Mutating a nanobody against Ta1429

Our target is Ta1429, a UPF0159 family protein from Thermoplasma acidophilum.

Target sequence: EKVRLIKYSNEREEMQKVLALLMYPFAEDASGIISRIKAMELSEASAILERIRDLRKNRRMKVGRPFEAVNYVFEVTTNYGAFRDLQRHRFLSIVRKPLTVSYGFDVPPIIAKMPDLSEEYAEAMKDAERVYRIIKERYGAWIAQYAVPFAYRYPVVFTTNLAEATYFIELRSTPQAHFDLRDIAIRMYNEIKSVHPSLAGIIKFV

Starting nanobody: QVQLVESGGALVQPGGSLRLSCAASGFTFSDYQMRWYRQAPGKEREWVAAISYEGGSTAYEDSVKGRFTISRDDARNTVYLQMNSLKPEDTAVYYCAKEGDYSRGEYEFDSWGQGTQVTVSS

Co-folded model of the target and the binder:
Amino acid sequence: EKVRLIKYSNEREEMQKVLALLMYPFAEDASGIISRIKAMELSEASAILERIRDLRKNRRMKVGRPFEAVNYVFEVTTNYGAFRDLQRHRFLSIVRKPLTVSYGFDVPPIIAKMPDLSEEYAEAMKDAERVYRIIKERYGAWIAQYAVPFAYRYPVVFTTNLAEATYFIELRSTPQAHFDLRDIAIRMYNEIKSVHPSLAGIIKFV
Amino acid sequence: QVQLVESGGALVQPGGSLRLSCAASGFTFSDYQMRWYRQAPGKEREWVAAISYEGGSTAYEDSVKGRFTISRDDARNTVYLQMNSLKPEDTAVYYCAKEGDYSRGEYEFDSWGQGTQVTVSS
């Protein structure tokens, strides 16, 4: 899978936490807010989120600090070029492994249309893989990674929160975004929708 | 001992409808989000639909939005997938899934049923 959501929390608990943080500045006391939130039906909670969603007029308007309380861990498997673009987003905490040949490689579309060049490209990639394996056996994985061409894929793990994920998804899902990042952004959106269908409603400009 | 049993898969013509069911046991059903996934031959398993705890919100993969409806009956511990306007690309094994629990430093993956085959062909 190109994008996997590998860590998230139960939606009921996340909804209650976000609502508490949203409502606290306007409350006379915290115990009253907690009691109201615990009694709140999901439809009422979703209506509050929908109101917040409606107040956002464009994708540059952030969703607010209460949504920083909802955390996610993603694993993304992509080529190195897309990874470099991904890591330019300072709000992502990224952990990576050494580059490897284990996840296959991408063939540029222009080469894929030409069978002769496609075969030569694949042979070059296989030669690089052979060199990688020799170096890895002799000197270990960290040194061997320098033999891995940029076309090879590898998994990267990063952490984010719903506020930052919303910003990233809305920024990179536009037609102007680089295709690789747009695809990642849309897949992240679908992953969040799959586990947090109510909270995902805050993500408006996809 | 989470158990999920899918049923209702069949062969249908394009444009037809089908309703899948998933009977659940071994956990407090109303506390968990339920999901449907599918896997077509030679493809990775993909998410199809999700329904929140207590059924308040639903979400769908873009290719099925407007055609499929997920629902749940907490009294019967059952989640459903109503599939309308079926297309050949909907052909897959459909899996019911229970939202995973949290664990120390590691996410516990969803629990899965064995799946039910849906085939859309003329």

Numbering runs sequentially along each chain, without an antibody scheme. The site we consider is largely helical and brings together target residues Lys7 to Glu13, Met40 to Ser46 and Arg187 to Ser198. All mutations are in the binder, whose three variable loops are CDR1, CDR2 and CDR3. Every structure and effect here comes from computational prediction, not measurement.

Do S103T, R104W and E106D, all in CDR3, compromise predicted binding relative to the start?

Result: No, the mutant does just as poorly. Neither design settles into a reliable position on the target, so we keep the start.

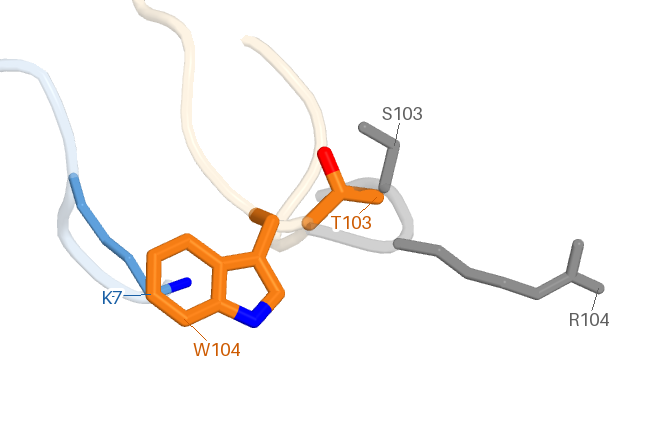
S103T and R104W near target Lys7, with the old binder laid onto the new pose, old side chains gray, new ones orange and the target blue. In every panel, a dashed line is a polar contact in that particular model; only those that persist from model to model count as bonds in the text.

Would E99Y and Y102T, also in CDR3, likely weaken the binder's hold?

Result: Unlikely; the predicted hold stays equally poor. Removing a charge and relocating an aromatic ring still gives no trustworthy placement, and the start remains.

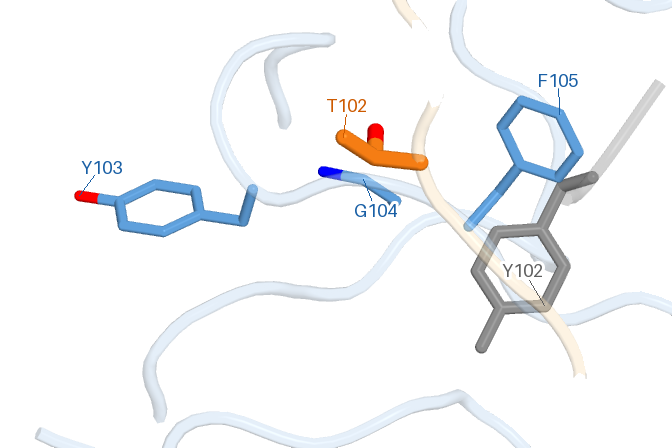
Y102T near target Tyr103, Gly104 and Phe105, with the old binder overlaid on the new pose.

How does binding shift, if at all, with S103V, R104Y and E106S in CDR3?

Result: Predicted binding shifts sharply upward, and this becomes the best design so far. The binder now docks convincingly, yet none of the new residues steadily touches the target, so their contacts cannot explain the gain. Perhaps shedding two long, charged side chains changes how the loop sits.

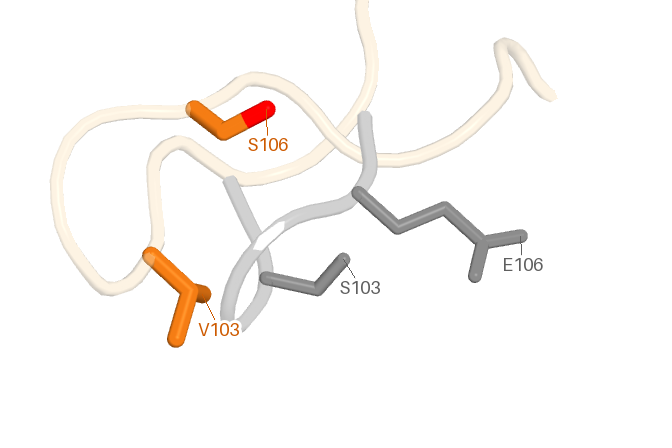
E106S and S103V, with the old binder overlaid on the new pose and no target residue near enough to draw.

Do Y53I and S57A in CDR2, with E99L and Y102N in CDR3, compromise predicted binding?

Result: Yes, severely, and we discard them. Beforehand, binder Tyr53 hydrogen-bonds to target Asn10, binder Ser57 to target Ser46 and Ser198, and binder Tyr102 to target Ser9, while binder Glu99 only grazes the surface. The mutant has no reliable placement. Losing those hydroxyl-bearing side chains is a plausible cause, though we cannot single one out.

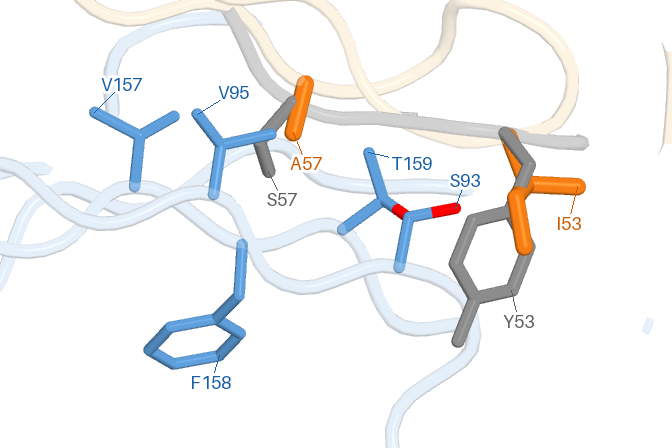
S57A and Y53I near target Ser93, Val95 and Phe158, with the old binder overlaid on the new pose.

Would Q33R, S57Y and Y104K, one in each CDR, likely loosen the hold?

Result: Yes, the predicted hold is far weaker, so we leave this mutant behind. Binder Gln33 starts out bonded to the backbone of target Val195, and binder Ser57 rests against target Pro197 and Ser198; afterward, the docking is uncertain. A tyrosine may be too bulky for the serine's place, but the mutations are not separated.

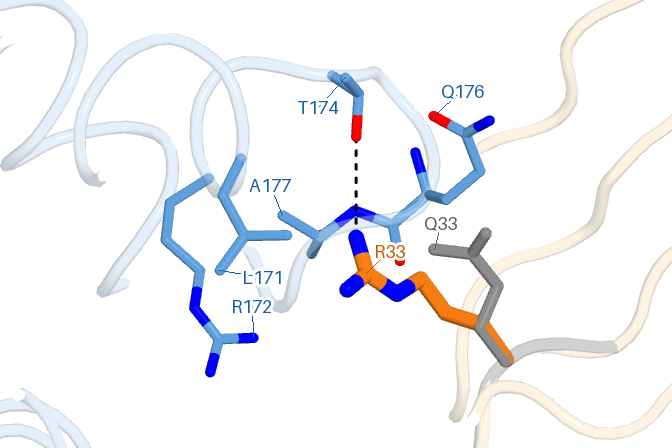
Q33R near target Leu171, Arg172 and Gln176, with the old binder overlaid on the new pose.

Which way, if either, does binding move with Y104W and S106T in CDR3?

Result: It moves far downward in the prediction, and we keep neither. Both side chains grow and the binder loses its defined position. Neither original residue steadily touches the target, so contacts leave this unexplained.

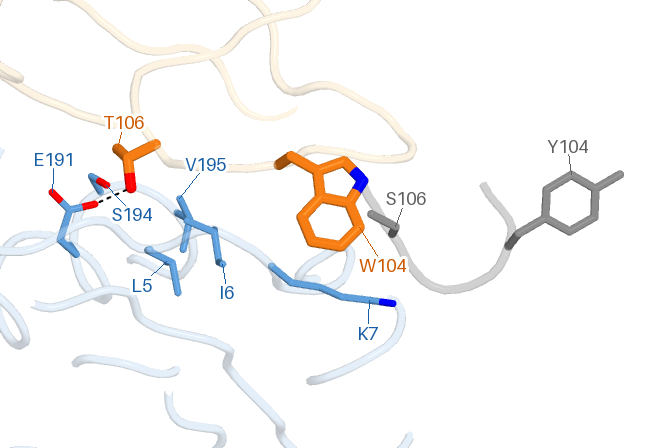
Y104W and S106T near target Ile6, Lys7 and Ser194, with the old binder overlaid on the new pose.

Does Y104W compromise predicted binding when paired instead with F109Y, also in CDR3?

Result: Yes, greatly, and the best design so far stands. Binder Phe109 has no lasting target contact either, yet the docking again becomes unreliable. The shared tryptophan is the natural suspect, although it is not tested alone.

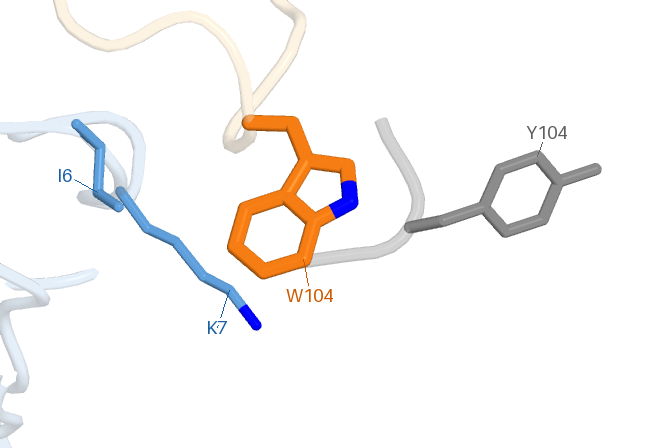
Y104W near target Ile6 and Lys7, with the old binder overlaid on the new pose.

Would Q33K in CDR1, A50T and S52T in CDR2, and Y104K in CDR3 likely weaken the hold?

Result: Unlikely; the predicted hold tightens greatly, and all four carry forward. Binder Lys33 keeps glutamine's bond to the target Val195 backbone, and its positive charge adds a salt bridge with target Glu11. Where alanine merely rests on target Ser194, binder Thr50 also hydrogen-bonds to that residue's backbone and reaches target Pro197. Binder Thr52, a methyl group larger than serine, turns a glancing touch on that proline into packing.

Binder Lys104 makes no steady contact, and binder Tyr53 loses its bond to target Asn10. The added contacts probably outweigh that loss, but the credit belongs to the group.

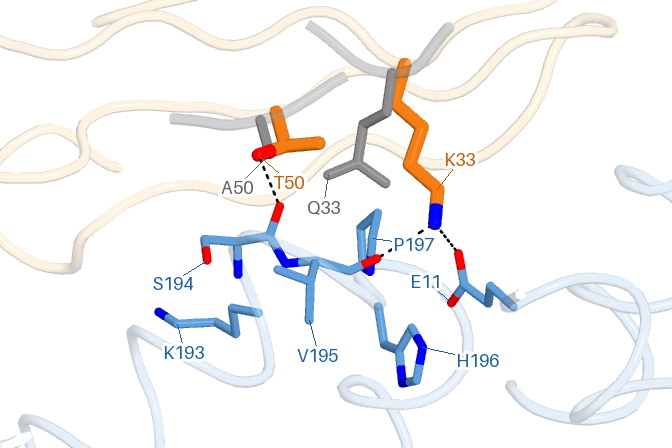
Q33K and A50T with target Glu11 and Lys193 through Pro197.

How does binding respond to T52S and Y53W in CDR2?

Result: Predicted binding probably falls, so we pass over the pair. Binder Trp53 keeps tyrosine's contact with target Leu42 and adds target Arg12, while binder Lys33 gains contact with target Pro197. Binder Ser52, however, loses that proline and only brushes target Leu42. Either mutation could be responsible.

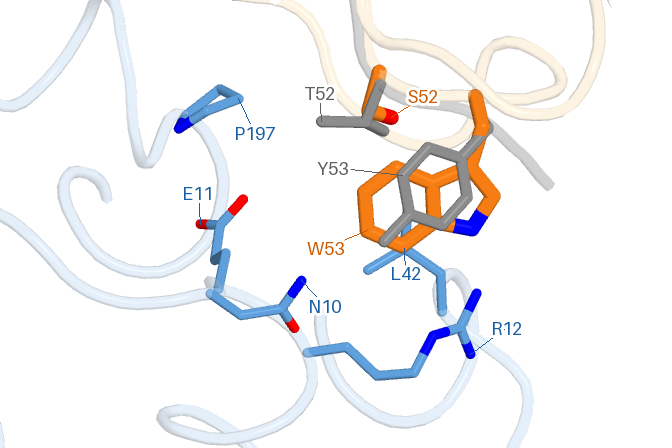
Y53W and T52S with target Arg12, Leu42 and Pro197.

Do S30D and D31E in CDR1 compromise predicted binding?

Result: No, they improve it slightly, and we keep both. Neither position steadily touches the target before or after. Elsewhere, binder Lys33 now lies against target Pro197 and binder Glu54 against target Glu41, suggesting an indirect effect.

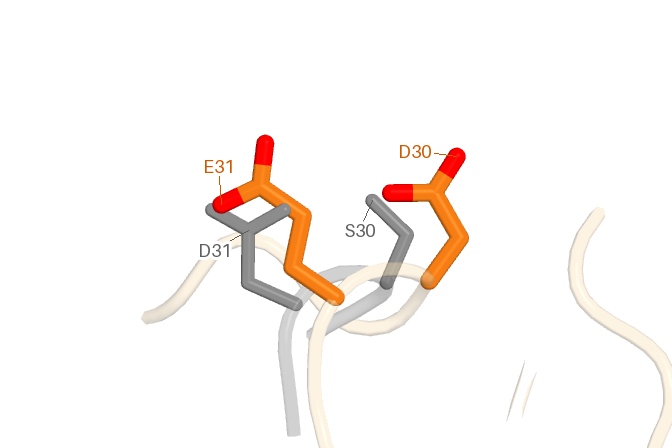
S30D and D31E, with no target residue near enough to draw.

Would D30S, T52S and F109L, one in each CDR, likely loosen the hold?

Result: Unlikely; the predicted hold stays about the same, and we adopt nothing. Binder positions 30 and 109 remain without steady contacts, and binder Ser52 only skims target Pro197. Binder Lys33 and Glu54 lose their bonds to the target backbone, and the latter also leaves target Glu41. The contacts do not explain why this costs so little, but the tolerance of serine points toward Y53W in the earlier probable decline.

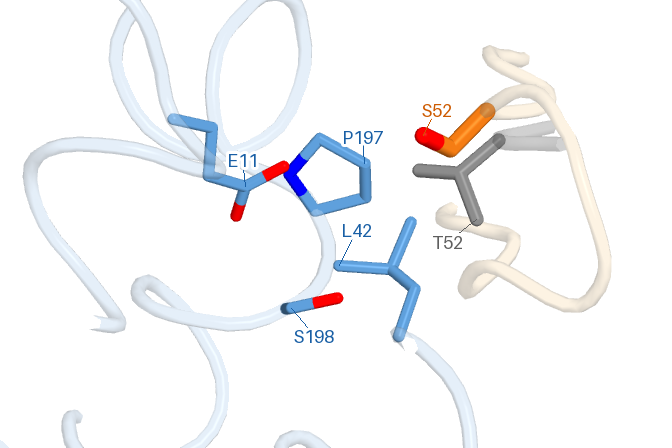
T52S with target Glu11, Leu42, Pro197 and Ser198.

How does binding shift, if at all, with D30S, T52N and S106D, again one per CDR?

Result: Predicted binding hardly shifts, so the best design so far stays. The amide of binder Asn52 hydrogen-bonds to target Glu11 and Ser198 while the residue still meets target Pro197. Binder Asp106 forms a salt bridge with target Lys7, where serine has no steady partner. Such polar contacts may only repay the cost of displacing water.

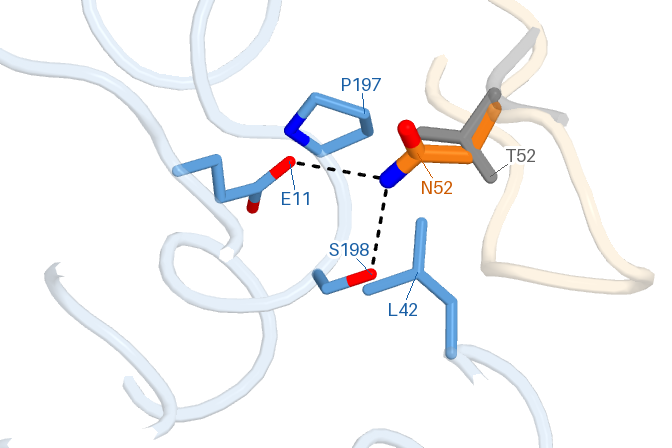
T52N with target Glu11, Leu42, Pro197 and Ser198.

Does R35V in CDR1 compromise predicted binding?

Result: Yes, drastically, so arginine stays. Binder Arg35 hydrogen-bonds to the backbone of target Ser194 and lies against target Val195. With valine, no dependable placement remains. This lone mutation isolates the position, and we can infer that arginine's reach and hydrogen bonding matter.

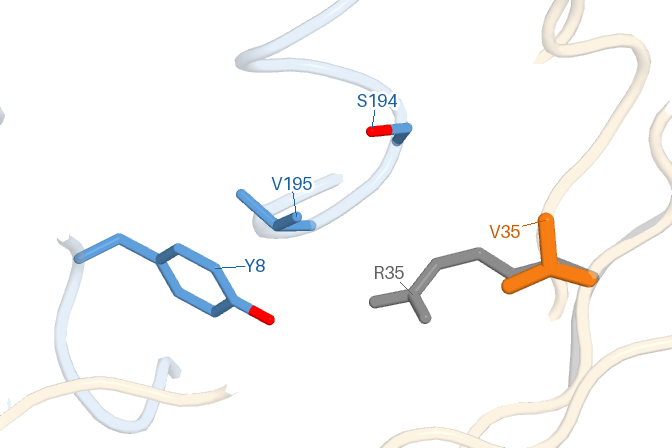
R35V with target Tyr8, Ser194 and Val195.

Would D30S and T52N, joined by the CDR3 charge reversal K104E, likely weaken the hold?

Result: Unlikely; the predicted hold is about unchanged, and we do not take them up. Binder Asn52 again bonds to target Glu11 and Ser198, and it touches target Leu42 as well as Pro197, while binder Glu54 leaves target Glu41. Binder position 104 finds no steady partner with either charge.

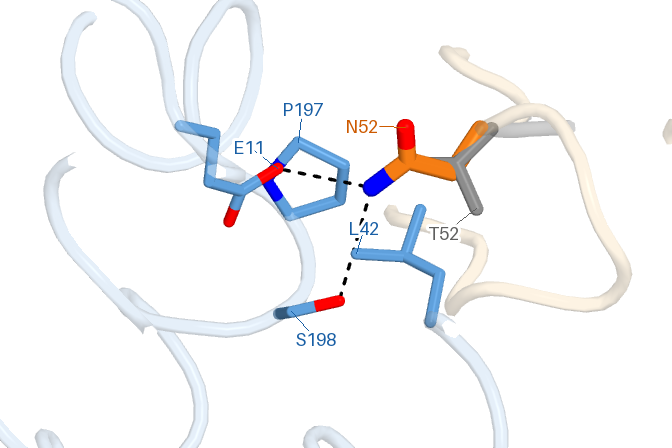
T52N beside target Glu11, Leu42, Pro197 and Ser198.

The best design overall carries S30D, D31E, Q33K, A50T, S52T, S103V, R104K and E106S. Its interface is confidently modelled, and it is predicted to bind far better than the start.

Final sequence: QVQLVESGGALVQPGGSLRLSCAASGFTFDEYKMRWYRQAPGKEREWVATITYEGGSTAYEDSVKGRFTISRDDARNTVYLQMNSLKPEDTAVYYCAKEGDYVKGSYEFDSWGQGTQVTVSS

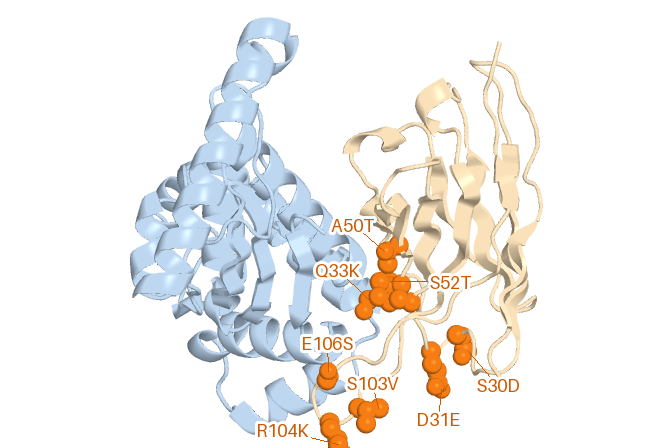
The final complex, with the target pale blue, the binder pale orange and side chains that differ from the start as orange spheres.

So what does this target want? The predictions favor a binder that surrounds target Lys193 to Ser198. Long, positive side chains suit binder positions 33 and 35, where lysine and arginine reach the target backbone and the lysine also pairs with target Glu11. Small polar residues suit the space around target Pro197: binder Thr50, Ser57 and Thr52, with serine or asparagine tolerated at 52.

Around that core, binder Trp47 covers target Asn190, Lys193 and Ser194, binder Tyr53 meets target Leu42, and binder Tyr102 and Tyr107 lie over target Ser9 and Asn10. The binder's acidic Glu54 and Asp62 pair with target Arg12 and Lys193, respectively.

The predictions argue most clearly against shortening binder Arg35 to valine. On the weaker evidence of combined mutations, they favor retaining binder Val103, Ser57, Tyr53 and Tyr102, and avoiding tryptophan at binder position 104.